# Nanobody variants against the XerD core-binding domain

The target is the core-binding domain of the tyrosine recombinase XerD from Chlorobaculum tepidum.

Target sequence: EPWRKTLETFLNYLTLERNFSGNTRASYLNDLGRYLAWLHECGVKPEEAAPGDIRKFIQELHEIGLEASSIARNISAIRSFHKFLL

Starting nanobody, numbered sequentially along the chain: QVQLVETGGGLVQPGGSLRLSCTASGFSIIFSYMNWVRQAPGKGLEWLSLIFGDGGEISYADSVKGRFTISRDNAKNTLYLQMNSLQPDDTAVYFCARAVFPKTGDPIASIIHWGQGTQVTVSS

Predicted starting complex, target first:
Amino acid sequence: EPWRKTLETFLNYLTLERNFSGNTRASYLNDLGRYLAWLHECGVKPEEAAPGDIRKFIQELHEIGLEASSIARNISAIRSFHKFLL
Amino acid sequence: QVQLVETGGGLVQPGGSLRLSCTASGFSIIFSYMNWVRQAPGKGLEWLSLIFGDGGEISYADSVKGRFTISRDNAKNTLYLQMNSLQPDDTAVYFCARAVFPKTGDPIASIIHWGQGTQVTVSS
Repeated sequence: EPWRKTLETFLNYLTLERNFSGNTRASYLNDLGRYLAWLHECGVKPEEAAPGDIRKFIQELHEIGLEASSIARNISAIRSFHKFLL
Repeated sequence: QVQLVETGGGLVQPGGSLRLSCTASGFSIIFSYMNWVRQAPGKGLEWLSLIFGDGGEISYADSVKGRFTISRDNAKNTLYLQMNSLQPDDTAVYFCARAVFPKTGDPIASIIHWGQGTQVTVSS
């Protein structure tokens, strides 16, 4: 995956600079990995994702039946990841 | 290049067990919905099971619940299907399959990559 190294860099940043727990890191890995895989299959680079792309992904999560708390966790992870990319 | 390669098929007696393996290359299985699908002789495709992530999202078709177990080994990038209490109507070609998101009500329609399949035959 072309996005794999960027994701790993972000997760290492969270662990070292923000003292994220191993459980939080694992949750972000799963949530962001799914998001970035979806972007890749849509032909969208992470640095070029628009708010509309993120909304479509969140809609996909609703359609597969994820609970509101899981969707909120995904939104937080995606927001934090894109802030890191800036 | 994405590849999915199934192994572990064969001939087994009724009541027996088999474990299928699917080795993936070109992507990491942890970030995809990985599926097992089968096709019995002369029949259409039947979705059996899926798994995502660290195994927190697992689903089974009613026809195999309690008998089949999906699992994975992320270090080996390998998907498994443990099949117990096999009966003659489990005879089929078994496929490993990848989806980004499953489609509720039609999980087969969401599949973007297929393995070649492995034959399982349950006979006396």

Every structure and binding outcome here is predicted by computation rather than measured.

## I112T

If the binder carries I112T, does its binding get stronger? No, predicted binding stays about the same. In CDR3, I112 rests against target E41, while the smaller threonine finds no lasting partner. Binder D54 gains a hydrogen bond to target N30, which may offset the loss. The start remains the running best.

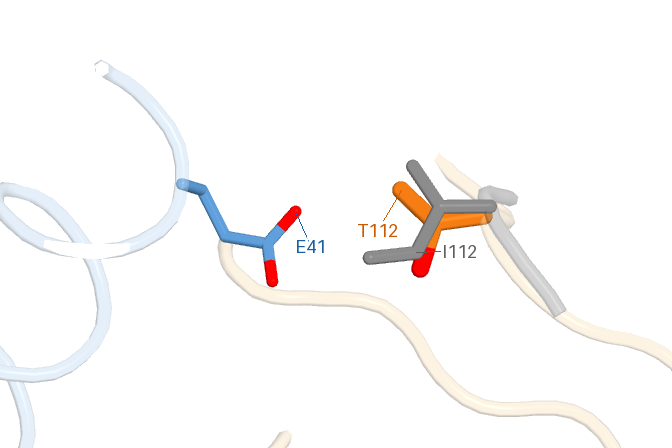
I112T beside target E41, with the old side chain gray, the new one orange and the target blue. Here and below, any dashes link polar atoms that lie close in one sampled model; some don't hold up in repeat predictions, and the text doesn't count them.

## F52Y

Does the F52Y variant bind more tightly than the running best? No, modelled binding is essentially unchanged. This CDR2 ring still lies against target R34, and its new hydroxyl allows hydrogen bonds to the backbone of target N30 and R34. Binder P102, however, loses contact with target I64. The candidate is set aside.

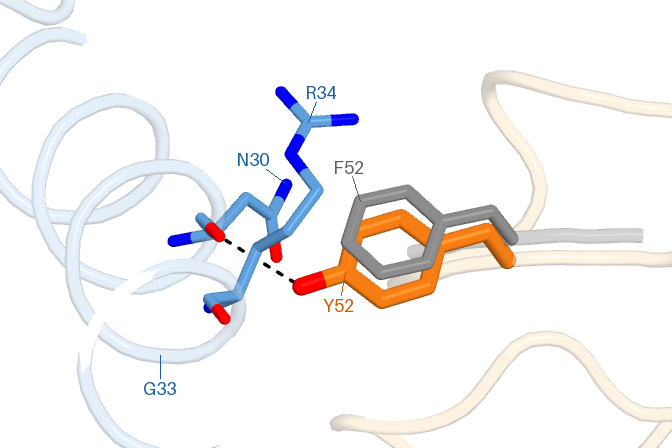
F52Y with target N30, G33 and R34.

## E57Y

Is E57Y a gain or a loss for binding? A loss, by prediction. Binder E57 forms a salt bridge with target R34, whereas tyrosine makes no stable contact. A negative charge probably suits this spot beside the arginine, and E57 stays.

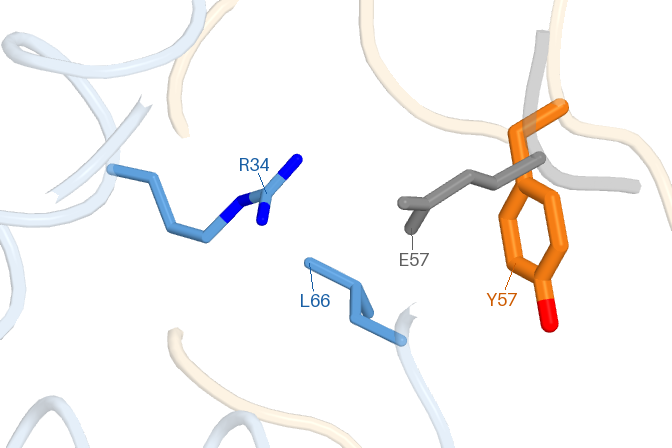
E57Y with target R34 and L66.

## Y33W

Before Y33W goes on an order sheet, does it hurt binding? Yes, predicted binding suffers. In CDR1, Y33 hydrogen-bonds to target R34. Tryptophan instead leans on target R34 and I64, while CDR3 loses contacts with target W38, F57 and I64. The larger ring may crowd that loop, and it is not kept.

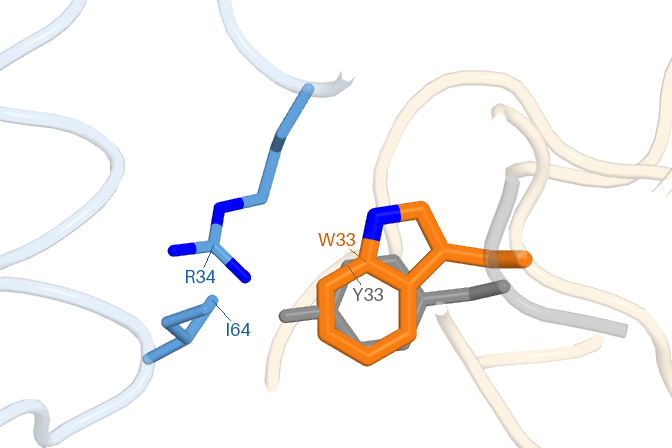
Y33W with target R34 and I64.

## F52Y/I112T

If the binder carries F52Y/I112T, does binding strengthen? Yes, slightly, in the prediction, and this becomes the running best. Binder Y52 packs against target N30 and R34 and hydrogen-bonds to their backbone. Target E41 loses both its contact with binder position 112 and its salt bridge with binder R98. Neither change helps alone, so the small gain appears to belong to the pair.

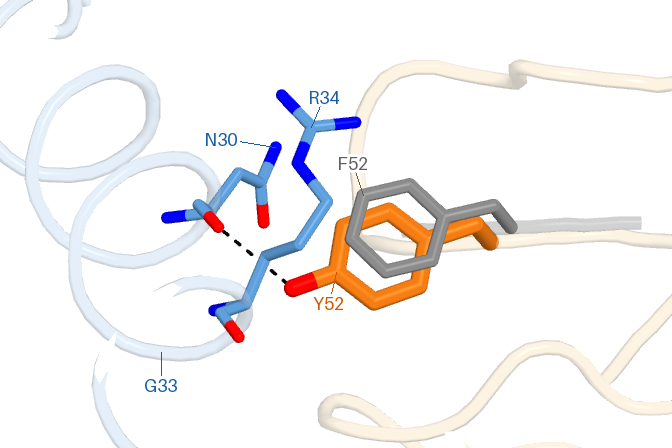
F52Y with target N30, G33 and R34.

## D54S/G55T

Does D54S/G55T bind more tightly than the running best? No, computed binding is far weaker, and the pair is dropped. Binder D54 only grazes target A26 and N30, and G55 has no steady partner. S54 hydrogen-bonds to target N30 and T55 brushes it, but the hydrogen bonds from binder S28 to target R4 and binder Y33 to target R34 disappear. Losing glycine's flexibility could strain CDR2, though neither change is tested alone.

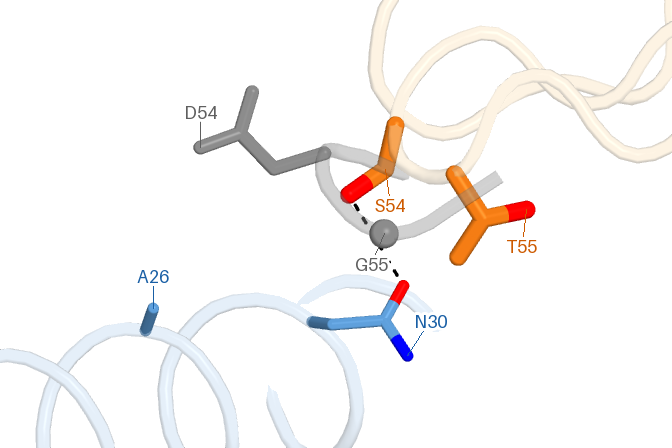
D54S/G55T with target A26 and N30.

## F101L

Would you call F101L a gain or a loss? Seemingly a slight gain in predicted binding, so it joins the running best. In CDR3, F101 contacts target R34, W38, F57, E60, L61 and I64, and leucine gives up the last two. Its binder neighbour V100 regains target W38, suggesting that a smaller hydrophobic side chain lets the loop settle better.

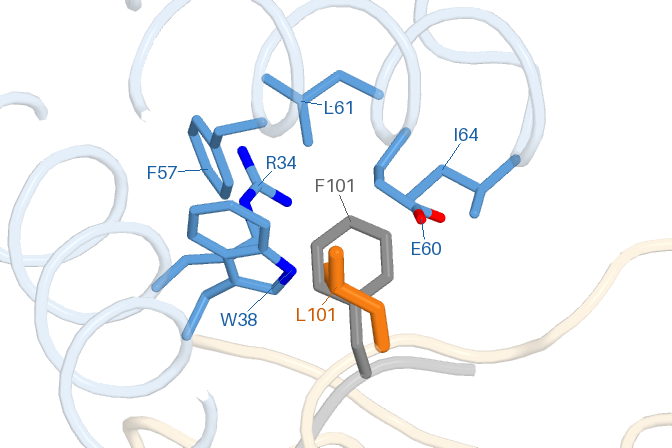
F101L with target R34, W38, F57, E60, L61 and I64.

## T104R

Before T104R is ordered, does it hurt binding? No, it is predicted to be essentially neutral. Binder T104 hydrogen-bonds to the backbone of target E63, while arginine lies against target I64 instead. The bond from binder D54 to target N30 is also lost. These exchanges seem to balance, and the running best keeps threonine.

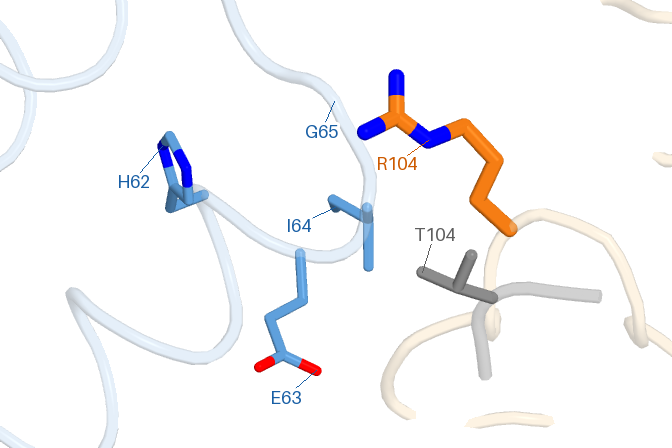
T104R with target H62, E63, I64 and G65.

## F31L

If the binder carries F31L, does it hold the target more strongly? No, binding is expected to weaken instead. Both side chains reach from CDR1 to target W3, R4, L29 and G33, so their partners do not explain the difference. The broad aromatic ring may fill this patch better, and binder D54 also loses its bond to target N30. F31 stays.

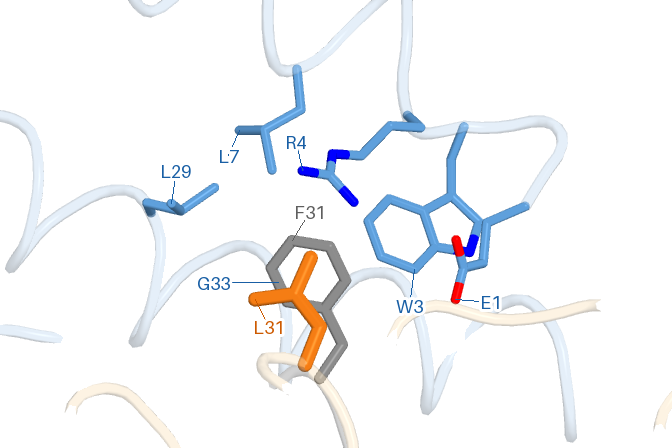
F31L with target W3, R4, L29 and G33 among its neighbours.

## V100L

Does V100L bind more tightly than the running best? No, modelled binding is weaker, so valine stays. Binder V100 sits against target A37, W38 and E41, but leucine retains only E41. Nearby, binder P102 lets go of target I64, and binder T104 moves its backbone partner from target E63 to I64. The longer side chain seems to unseat CDR3.

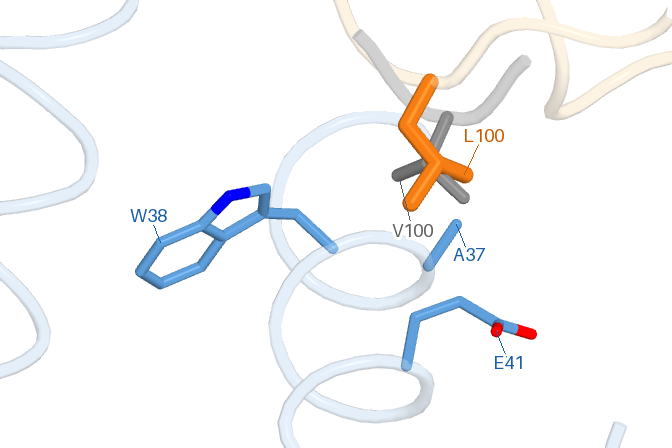
V100L with target A37, W38 and E41.

## S32Y

Is S32Y a gain or a loss for binding? A predicted gain, and it enters the running best. Binder S32 has no consistent partner, whereas tyrosine reaches target A37, and neighbouring binder F31 picks up target E1. Alanine's small side chain plausibly leaves room for a ring to lie over the helix.

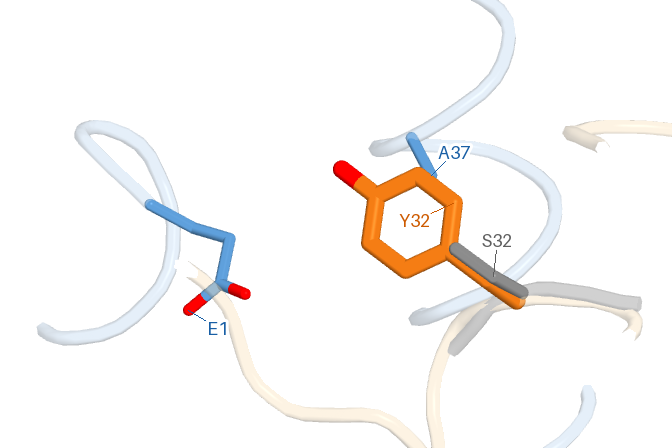
S32Y with target E1 and A37.

## F31N/Y52E

Before F31N/Y52E goes on an order sheet, does it hurt binding? Yes, predicted binding suffers badly, and the pair is discarded. Binder F31 covers target E1, W3, R4, L29 and G33, while binder Y52 holds target N30 and R34. The candidate cannot be placed reliably on the target, so its contacts are unknown. Swapping two rings for smaller polar groups probably removes important packing, but their shares cannot be separated.

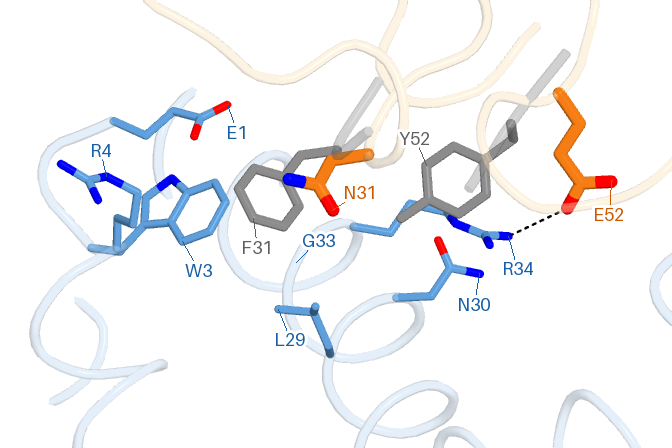
F31N/Y52E with target E1, W3, R4, L29, N30, G33 and R34.

## Y33P

If the binder carries Y33P, does binding get stronger? No, computed binding stays about the same, and the running best stands. Proline gives up tyrosine's hydrogen bond and packing with target R34. The binder shifts, however, bringing its I30 backbone and F31 to target R34, and its L50 to target I64. This new arrangement may compensate.

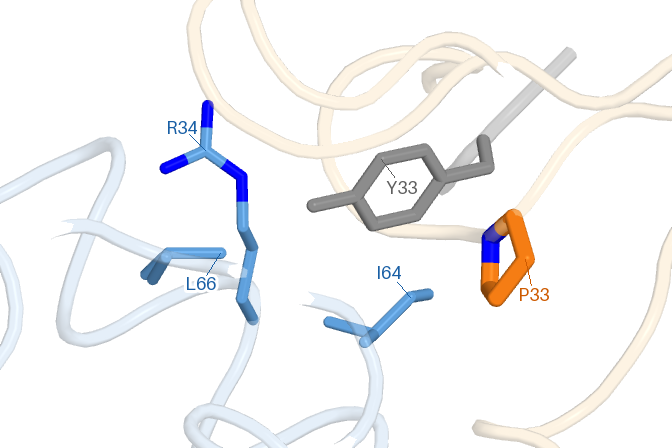
Y33P with target R34, I64 and L66.

## Y33D/T104R

Does Y33D/T104R bind more tightly than the running best? No, predicted binding is far weaker, and neither change is kept. Binder D33 replaces tyrosine's packing and hydrogen bond to target R34 with a salt bridge. Binder R104 again trades the backbone bond to target E63 for contact with I64. Since T104R alone is neutral in an earlier background, suspicion falls on aspartate or the combination. A new salt bridge evidently guarantees no gain.

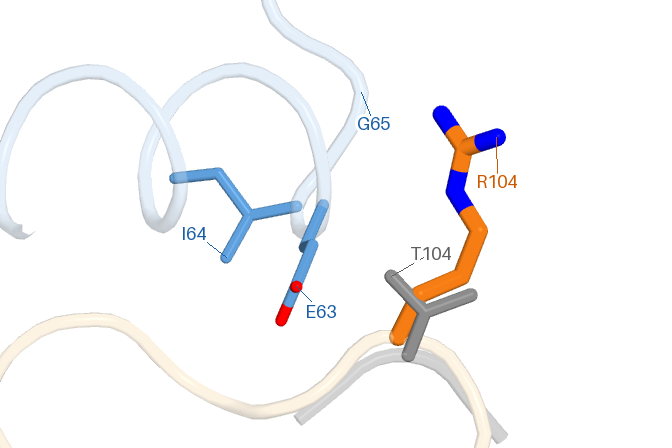
T104R with target E63, I64 and G65.

## Y32V

Would you call Y32V a gain or a loss? Seemingly a loss in modelled binding, so tyrosine stays. Binder Y32 rests on target A37, which valine scarcely reaches. Polar contacts elsewhere are both gained and lost. Like serine, valine is probably too short here.

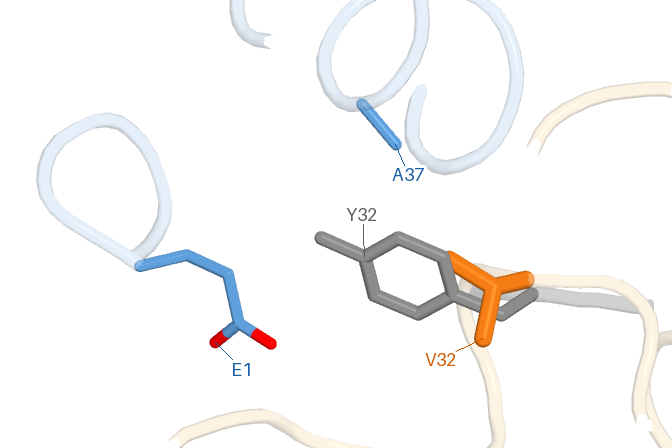
Y32V with target E1 and A37.

## F52Y/I112T, F101L and S32Y together

The best design overall carries S32Y/F52Y/F101L/I112T. Its interface is confidently modelled, and it is predicted to bind far better than the start.

Final sequence: QVQLVETGGGLVQPGGSLRLSCTASGFSIIFYYMNWVRQAPGKGLEWLSLIYGDGGEISYADSVKGRFTISRDNAKNTLYLQMNSLQPDDTAVYFCARAVLPKTGDPIASITHWGQGTQVTVSS

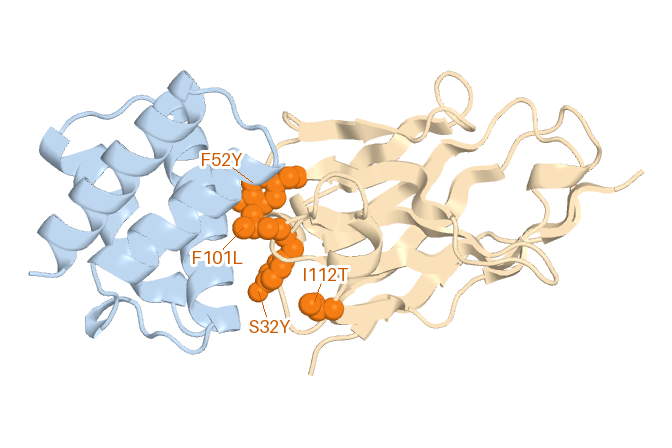
The whole final complex, with the target pale blue, the binder pale orange and the S32Y/F52Y/F101L/I112T side chains as orange spheres.

## What this target wants from a binder

The predictions favor aromatic rings in CDR1, with phenylalanine at binder position 31 over target W3, R4, L29 and G33, and tyrosine at 32 over target A37. Around target R34, they favor the binder's acidic E57 and its Y52, the latter helping only alongside T112. Binder Y33 also suits this arginine, although proline does about as well in a shifted pose.

In CDR3, they favor modest hydrophobic side chains near target W38, with valine at 100 and, slightly, leucine at 101. Binder position 104 accepts threonine or, as a single change, arginine.

They advise against shrinking the binder's rings at 31 and 32, enlarging 33 to tryptophan or 100 to leucine, and replacing the charge at 57 with tyrosine. The largest predicted losses come from the pairs D54S/G55T, F31N/Y52E and Y33D/T104R.